The starting design is an antibody Fv whose loops lie against a largely helical surface of its target, a Mor transcription activator domain-containing protein from Eubacteriales. All structures and outcomes described here are predictions from a model, untested by experiment.

Target: MGYIRAEEILPAEVIELIQNYVDGTNIYIPRKQENRQEWGAKTLYRREIQSRNQLIYRDYLSGRRIKELADAYFLSEKSIQRIIRTEKMSNVGCH

Starting design: VH: QITLKESGPTLVKPTQTLTLTCTFSGFSSGFIVSFLSWIRQPPGKALEWLALINYDGRKRNNPSLKSRLTVTKDTSKNQVVLTMTNMDPVDTATYYCARNILPFYIVYWGQGTLVTVSS VL: DIQMTQSPSSLSTSVGDRVTITCRASQGIINRLAWYQQKPGKAPKLLIYEASSLASGVASRFSGSGSGTDFTFTISSLQPEDVATYFCQQLDPYPLTFGQGTKLEIK

Structure prediction before any mutation:
Amino acid sequence: MGYIRAEEILPAEVIELIQNYVDGTNIYIPRKQENRQEWGAKTLYRREIQSRNQLIYRDYLSGRRIKELADAYFLSEKSIQRIIRTEKMSNVGCH
Amino acid sequence: QITLKESGPTLVKPTQTLTLTCTFSGFSSGFIVSFLSWIRQPPGKALEWLALINYDGRKRNNPSLKSRLTVTKDTSKNQVVLTMTNMDPVDTATYYCARNILPFYIVYWGQGTLVTVSS
Amino acid sequence: DIQMTQSPSSLSTSVGDRVTITCRASQGIINRLAWYQQKPGKAPKLLIYEASSLASGVASRFSGSGSGTDFTFTISSLQPEDVATYFCQQLDPYPLTFGQGTKLEIK
Repeated sequence: MGYIRAEEILPAEVIELIQNYVDGTNIYIPRKQENRQEWGAKTLYRREIQSRNQLIYRDYLSGRRIKELADAYFLSEKSIQRIIRTEKMSNVGCH
Repeated sequence: QITLKESGPTLVKPTQTLTLTCTFSGFSSGFIVSFLSWIRQPPGKALEWLALINYDGRKRNNPSLKSRLTVTKDTSKNQVVLTMTNMDPVDTATYYCARNILPFYIVYWGQGTLVTVSS
Repeated sequence: DIQMTQSPSSLSTSVGDRVTITCRASQGIINRLAWYQQKPGKAPKLLIYEASSLASGVASRFSGSGSGTDFTFTISSLQPEDVATYFCQQLDPYPLTFGQGTKLEIK
């Protein structure tokens, strides 16, 4: 079973919270005991974060500084930098 | 389904403190993209944004209201509370609780509660 | 604080007509501007975000454009259900501020 990088699945701010407890290691995330509606909610939640991250990247390309973005989106500068890096990689093949 | 509902007094005397509670469902205020706002609308006038509280408890207050505003949240009760001191008749308005999508766009609104300030 | 000035303050026109409402910011803003519809006794409804993007579930007859200080909201063909008050909101910088609204009526 291959690894999935945390950045590929989790929002930057969630990774930062986890790093308060563990970092640089692998962790198992237990399966939730939940009804089927939870799956749909996770999909919509992911779309909201993706839309936010696309706007952050657009703002960055327009000249907003990392500190200004952190303040505007209520995120740490570390999270903003991670989001920008991830979005830049996603757009490498686009003109 | 996201819902929000404001509750509290509908009549307040000048100088008293207003406390409004927003009870919501369909999301957690502790989720990383959860932002809640208080907005008011005096009868026949423009909307005025009052305050915002994010998932980690950081707040923004409208500076025109100085230190009159306090916003707190209780994630376990799905509640956000607005406290506004030294009420005046000009504060008569419909008060809305709302959830922002991103910290900017206000998409989910409560039905609003009219608060009248008079002797 | 950024002041948002709307015009006209009210508008009366016919079903099928094109409606245009403008919003002017007191200084240049980024295109973080929204348009809302509010019917009597109801909470506002978001129609347009980021100056020109249509919100989910909103009819395509609604549109927005503009940048800097001058923003425009358009209804391409007025429908009876569009009778409402419309207003803009700038969303960055804080405090978030709203236009005073445009009351739209049908002749």

Numbering is sequential along each chain. In CDR-H1, heavy-chain Phe31 and Ile32 rest on target Tyr45, while several heavy-chain side chains surround target Phe74. Heavy-chain Arg60 and Arg99 form salt bridges with target Asp71 and Glu48, respectively, and light-chain Arg32 and Asp92 do so with target Asp59 and Arg64. Each new design is made from, and compared with, the best so far, called the template.

## Design 1

What happens on mutating heavy-chain asparagine 54 to isoleucine, leucine 102 to tyrosine and proline 103 to methionine, with light-chain isoleucine 30 to glutamate?

The combination is predicted to be tolerated, without clear gain, so the template stays. In CDR-H3, heavy-chain Tyr102 hydrogen-bonds to target Glu13 and Arg52, which a leucine side chain cannot do, and light-chain Glu30 pairs with target Arg58. However, the antibody shifts and CDR-H1 loses some of its original packing, so gains and losses may cancel.

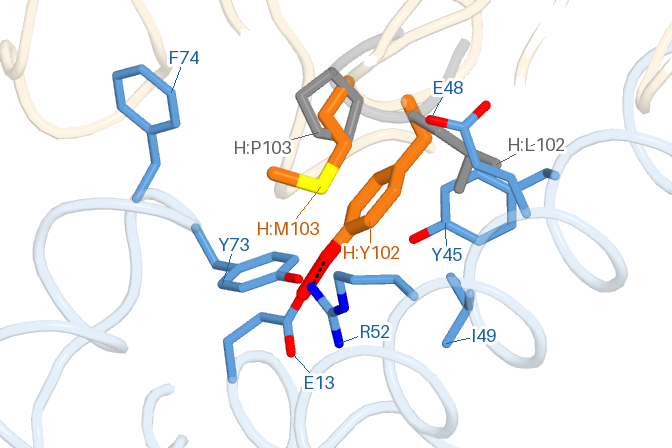
Heavy-chain leucine 102 to tyrosine and proline 103 to methionine near target Glu13, Glu48 and Arg52, with old side chains gray, new ones orange and target residues blue. Only one of the repeated predictions is pictured each time, with dashes for its possible hydrogen bonds; a bond that most other predictions lack is treated as absent in the text.

## Design 2

How does the template respond to heavy-chain isoleucine 32 to valine and asparagine 54 to tyrosine, plus light-chain tyrosine 94 to leucine?

The result is computed to be unfavorable and is set aside. No reliable placement emerges, so the cause is uncertain. Heavy-chain Ile32 covers target Pro11, Glu13, Tyr45 and Ile49 in the template, and the shorter valine may fill that patch less well.

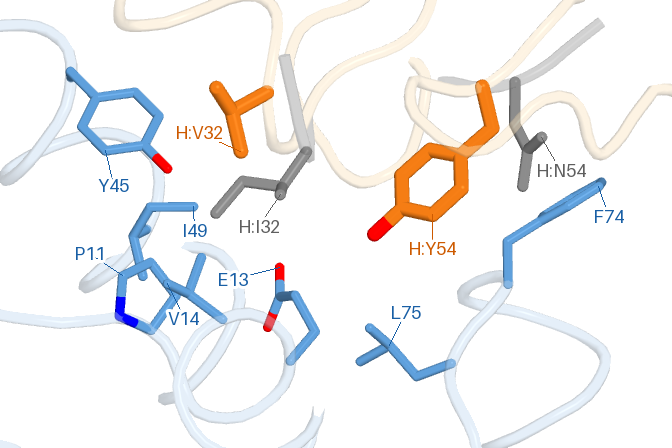
Heavy-chain isoleucine 32 to valine and asparagine 54 to tyrosine, with target Tyr45, Ile49 and Phe74.

## Design 3

Within CDR-H2, what comes of heavy-chain leucine 52 to aspartate, asparagine 54 to isoleucine and arginine 60 to lysine?

These mutations are predicted to be damaging together, and the template stands. All three original residues touch target Phe74. Burying a charged aspartate against that ring could be costly, but the new complex is too uncertain to confirm this.

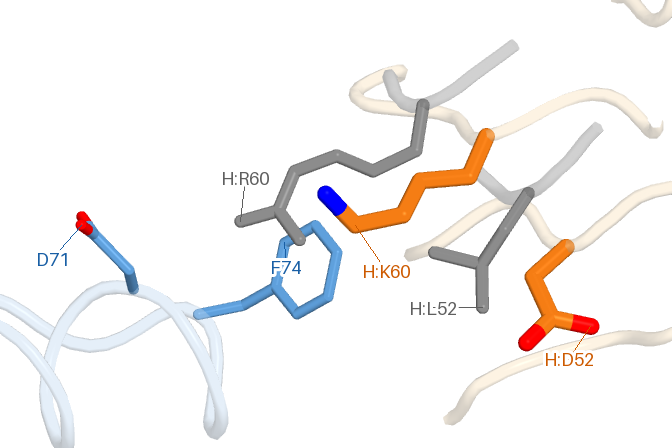
Heavy-chain arginine 60 to lysine and leucine 52 to aspartate beside target Asp71 and Phe74.

## Design 4

What about heavy-chain isoleucine 32 to leucine and valine 33 to phenylalanine, with light-chain arginine 32 to lysine?

The modelled interface deteriorates, and the design is dropped. Heavy-chain Val33 only grazes the target helix bearing Glu48 and Arg52, so a bulky ring might crowd it. Without a dependable pose, that remains a guess.

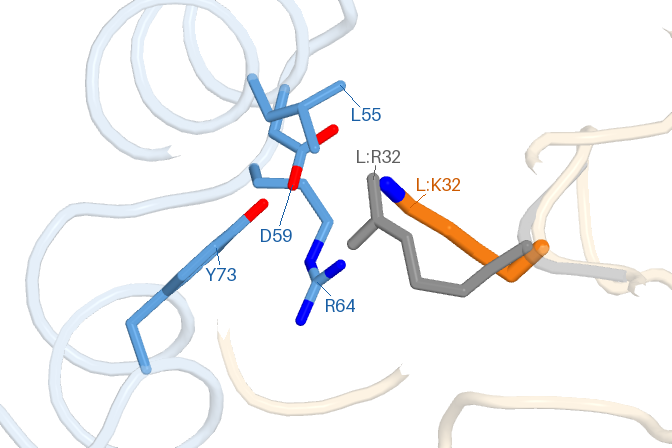
Light-chain arginine 32 to lysine, overlaid near target Asp59, Arg64 and Tyr73.

## Design 5

Where do heavy-chain isoleucine 32 to valine, leucine 52 to proline and tyrosine 55 to histidine lead, alongside light-chain arginine 32 to serine?

This set is computed to be unfavorable and is not kept. Its contacts cannot be assigned with confidence. Serine cannot reproduce the salt bridge to target Asp59, and proline may distort CDR-H2 beside target Phe74.

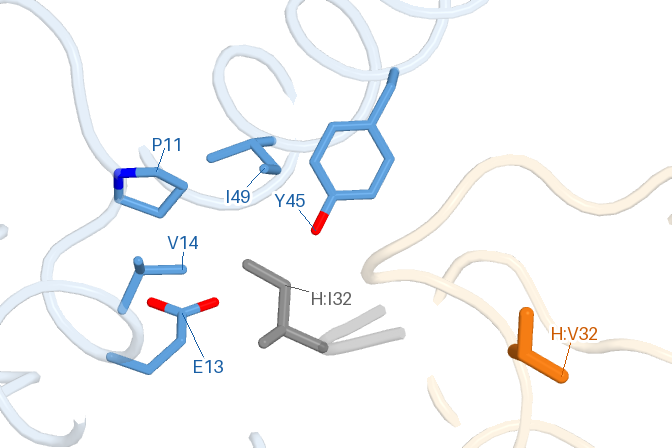
Heavy-chain isoleucine 32 to valine, overlaid near target Pro11, Tyr45 and Ile49.

## Design 6

What follows from heavy-chain isoleucine 32 to leucine and arginine 58 to glutamine, with light-chain arginine 32 to lysine and aspartate 92 to histidine?

The modelled interface improves, and this design becomes the template. In CDR-L3, light-chain His92 replaces the salt bridge to target Arg64 with a hydrogen bond, bonds to the backbone of target Glu68 and lays its ring against both. Light-chain Lys32 still pairs with target Asp59. The antibody shifts, with the backbone of heavy-chain Leu32 bonding to target Glu48 as heavy-chain Arg99 lets go of it.

Both position 32 mutations also appear in design 4, so the different outcomes point to the mutations accompanying them.

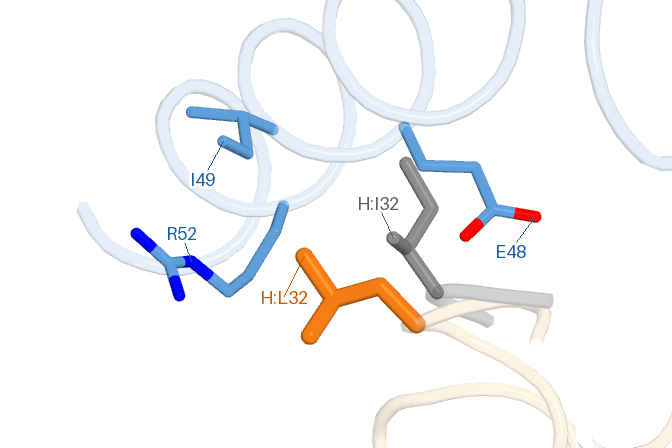
Heavy-chain isoleucine 32 to leucine, overlaid beside target Glu48, Ile49 and Arg52.

## Design 7

How do heavy-chain phenylalanine 31 to serine, phenylalanine 35 to arginine and tyrosine 55 to histidine fare with light-chain tyrosine 94 to phenylalanine?

They are predicted to be advantageous as a group, and all are carried forward. Heavy-chain Ser31 hydrogen-bonds to target Glu48, where phenylalanine merely leaned on the acid. Heavy-chain Arg35 stays against target Phe74 and bonds to the backbone of target Ala72, a link that light-chain position 94 gives up. Polar partners in CDR-H1 plausibly suit these sites, although no mutation is tested alone.

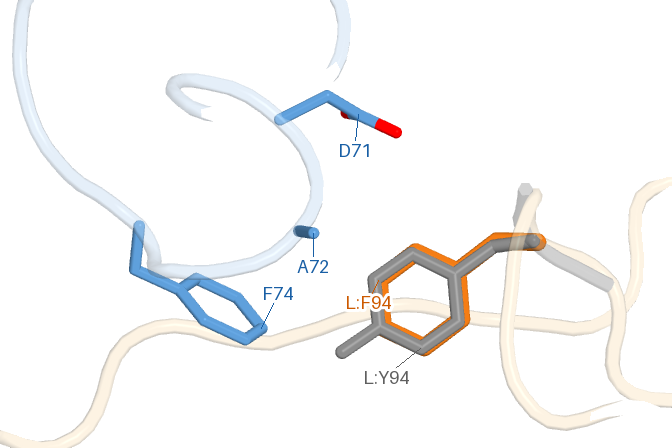
Light-chain tyrosine 94 to phenylalanine with target Asp71, Ala72 and Phe74.

## Design 8

What is the effect of heavy-chain leucine 32 to methionine, asparagine 54 to tyrosine and glutamine 58 to valine, plus light-chain isoleucine 29 to glutamate?

It is computed to be strongly unfavorable, leaving the template in place. No trustworthy pose is available to explain why. Valine lacks the amide of heavy-chain Gln58, which bonds to the backbone of target Phe74. Light-chain Ile29 makes no lasting target contact, but a charge there might unsettle CDR-L1.

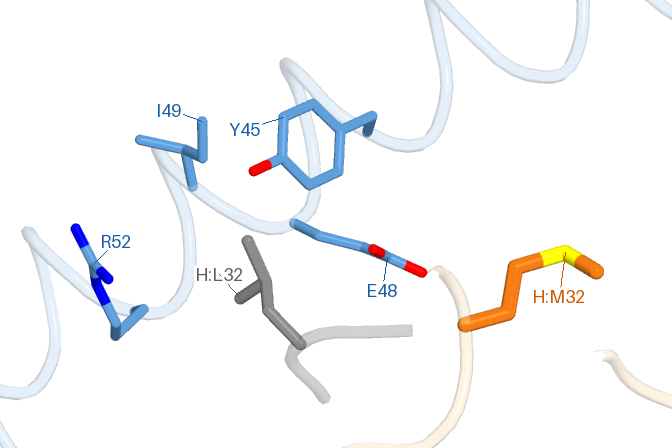
Heavy-chain leucine 32 to methionine, overlaid near target Tyr45, Glu48, Ile49 and Arg52.

## Design 9

What do heavy-chain aspartate 56 to alanine and arginine 60 to lysine do together with light-chain proline 93 to leucine?

The combination is computed to be favorable and becomes the template. Light-chain Leu93 reaches target Glu68, where proline had no consistent contact, and the backbone of light-chain Leu91 gains a hydrogen bond to target Arg64. Heavy-chain Lys60 loses a bond to the backbone of target Asp71 but preserves the salt bridge, while heavy-chain Ala56 stays off the interface. A closer fit of CDR-L3 may account for the gain.

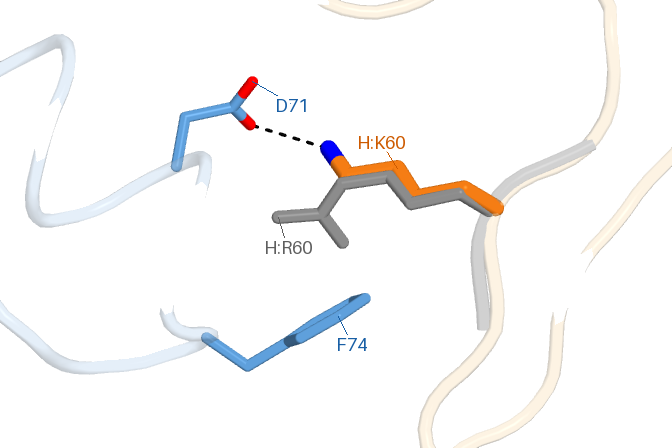
Heavy-chain arginine 60 to lysine beside target Asp71 and Phe74.

## Design 10

What results from heavy-chain serine 31 to arginine, asparagine 54 to phenylalanine and phenylalanine 104 to methionine, with light-chain leucine 93 to isoleucine?

The modelled interface deteriorates sharply, and none is kept. Heavy-chain Arg31 gains a salt bridge to target Glu48, and heavy-chain Phe54 covers target Ala72, Tyr73 and Phe74. Yet heavy-chain Arg35 loses its hold on that same stretch, and light-chain Ile93 hardly reaches target Glu68. The new ring may displace a more useful neighbor.

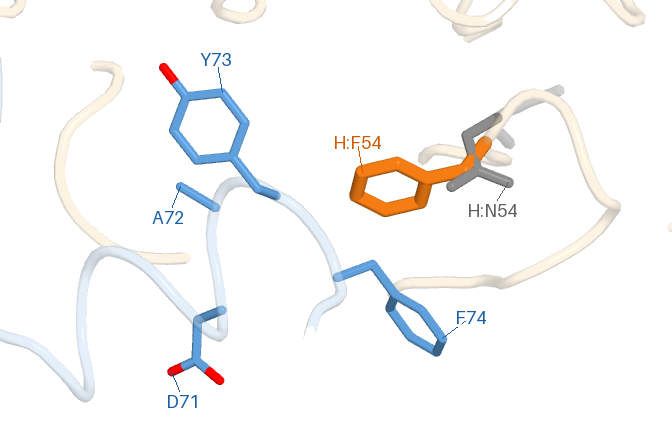
Heavy-chain asparagine 54 to phenylalanine with target Ala72, Tyr73 and Phe74.

## Design 11

How about heavy-chain serine 31 to threonine, isoleucine 101 to asparagine and tyrosine 105 to alanine?

The trio is predicted to be damaging and is discarded. Despite retaining a hydroxyl, heavy-chain Thr31 touches target Glu48 without serine's hydrogen bond. Neither mutated CDR-H3 position steadily contacts the target, but they may support the loop, since heavy-chain Leu102 parts from target Ser51.

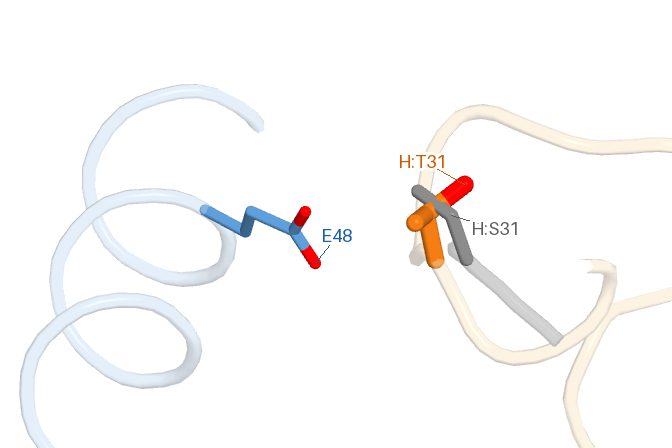
Heavy-chain serine 31 to threonine beside target Glu48.

## Design 12

What happens when heavy-chain arginine 35 to glycine joins light-chain leucine 91 to tyrosine, histidine 92 to asparagine and leucine 93 to glycine?

The design is predicted to be severely damaging, so the template remains. Glycine has no side chain to replace the contacts of heavy-chain Arg35 with target Ala72 and Phe74. The mutated CDR-L3 positions leave target Glu68, retaining only backbone bonding to target Arg64. The antibody also shifts and heavy-chain Ser31 releases target Glu48, suggesting disruption across the interface.

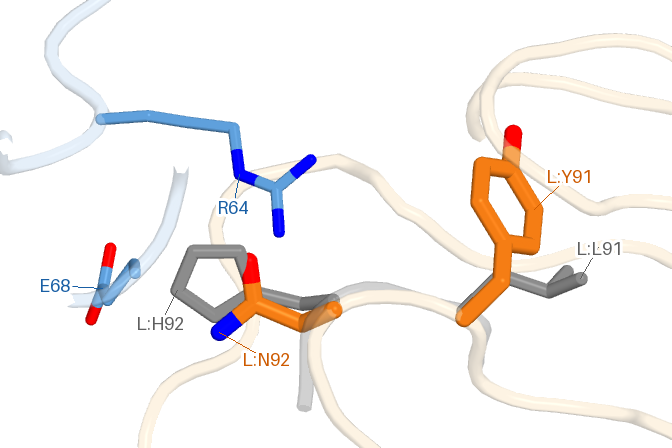
Light-chain histidine 92 to asparagine and leucine 91 to tyrosine near target Arg64 and Glu68.

## Design 13

How does the template take heavy-chain leucine 32 to phenylalanine and phenylalanine 104 to aspartate, with light-chain lysine 32 to leucine and glutamate 50 to lysine?

The outcome is computed to be unfavorable, and nothing carries over. Heavy-chain Phe32 keeps leucine's contacts, but heavy-chain Asp104 abandons target Tyr73. The salt bridges from light-chain Lys32 to target Asp59 and from light-chain Glu50, in CDR-L2, to target Arg58 also vanish. Lost aromatic packing and charge pairing seem the likelier causes.

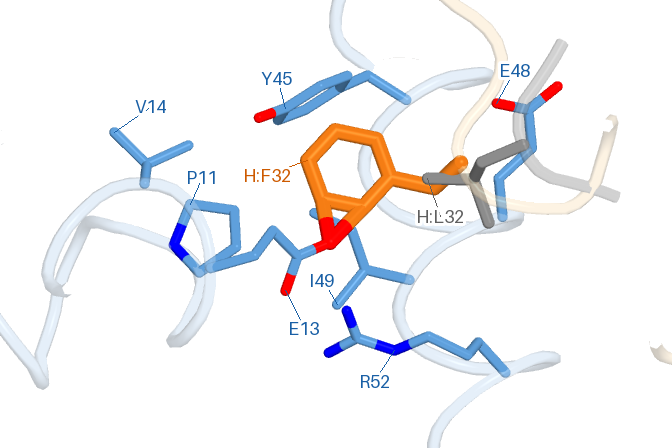
Heavy-chain leucine 32 to phenylalanine among target Tyr45, Glu48, Ile49 and Arg52.

## Design 14

What comes of heavy-chain valine 33 to glycine and leucine 36 to isoleucine, plus light-chain serine 52 to threonine?

They are predicted to be tolerated, about level with the template, which is retained. Glycine gives up valine's contact with target Glu48, suggesting that it matters little. The other two positions do not engage the target before or after.

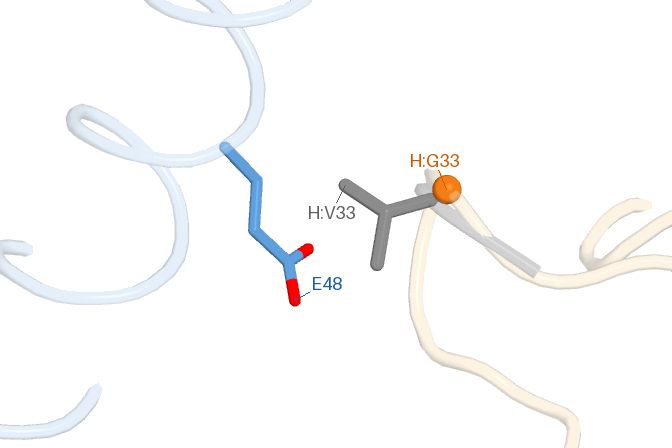
Heavy-chain valine 33 to glycine beside target Glu48.

## Design 15

Where do heavy-chain arginine 35 to glutamine, glutamine 58 to asparagine and lysine 60 to arginine lead, with light-chain histidine 92 to phenylalanine?

The modelled interface deteriorates, and the template is unchanged. Heavy-chain Arg60 regains its bond to the backbone of target Asp71, but the shorter heavy-chain Gln35 loses the bond to target Ala72. Light-chain Phe92 packs much like histidine, yet its ring cannot supply the hydrogen bond to target Arg64. These polar losses may outweigh the gain.

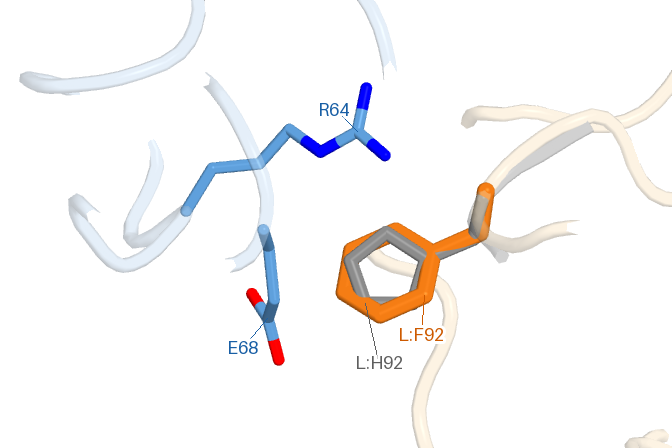
Light-chain histidine 92 to phenylalanine, overlaid near target Arg64 and Glu68.

## Design 16

What follows from heavy-chain leucine 32 to aspartate with light-chain isoleucine 30 to valine, leucine 91 to threonine and phenylalanine 94 to leucine?

This set is computed to be highly unfavorable and is rejected. No credible pose emerges, so any explanation is tentative. Heavy-chain Leu32 nestles among target Tyr45, Glu48, Ile49 and Arg52, and aspartate would remove nonpolar surface while placing one acid beside another.

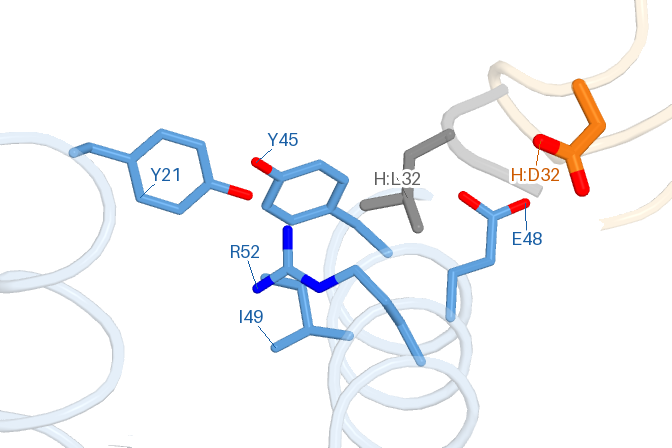
Heavy-chain leucine 32 to aspartate, overlaid near target Tyr45, Glu48, Ile49 and Arg52.

## What the predictions favor

Design 9, which includes the mutations of designs 6 and 7, is the best overall. It is computed to be far more favorable than the start, with moderate confidence in its interface.

Final design: VH: QITLKESGPTLVKPTQTLTLTCTFSGFSSGSLVSRLSWIRQPPGKALEWLALINHAGQKKNNPSLKSRLTVTKDTSKNQVVLTMTNMDPVDTATYYCARNILPFYIVYWGQGTLVTVSS VL: DIQMTQSPSSLSTSVGDRVTITCRASQGIINKLAWYQQKPGKAPKLLIYEASSLASGVASRFSGSGSGTDFTFTISSLQPEDVATYFCQQLHLFPLTFGQGTKLEIK

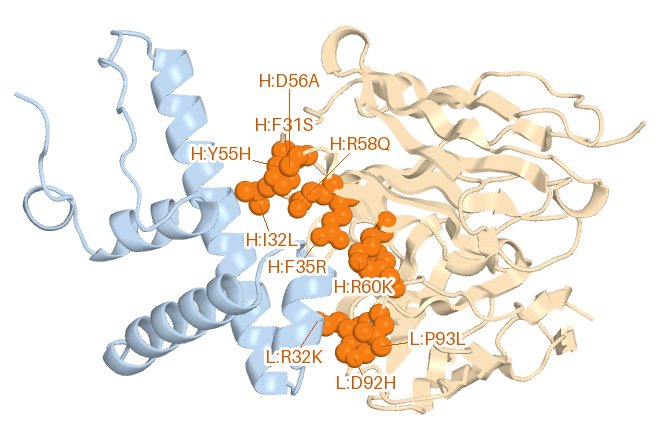
The whole final complex, with the target pale blue, the antibody pale orange and side chains that differ from the start as orange spheres.

On the heavy chain, the predictions favor a small hydrogen-bond donor at position 31 for target Glu48, and nonpolar leucines at 32 and 102 along the same helix. Target residues Asp71 to Phe74 suit an aromatic at heavy-chain 104 and long, positive side chains at heavy-chain 35 and 60, which combine packing with polar bonds.

On the light chain, they favor a positive charge at 32 for target Asp59 and a negative one at 50 for target Arg58. A ring that can hydrogen-bond at light-chain 92, followed by leucine, fits target Arg64 and Glu68.

Because mutations come in groups, each preference is an inference. With that caution, the predictions argue against acids at heavy-chain 32, 52 or 104, bulky aromatics at heavy-chain 54, shortening heavy-chain Arg35, and removing the light-chain salt bridges to target Arg58 and Asp59.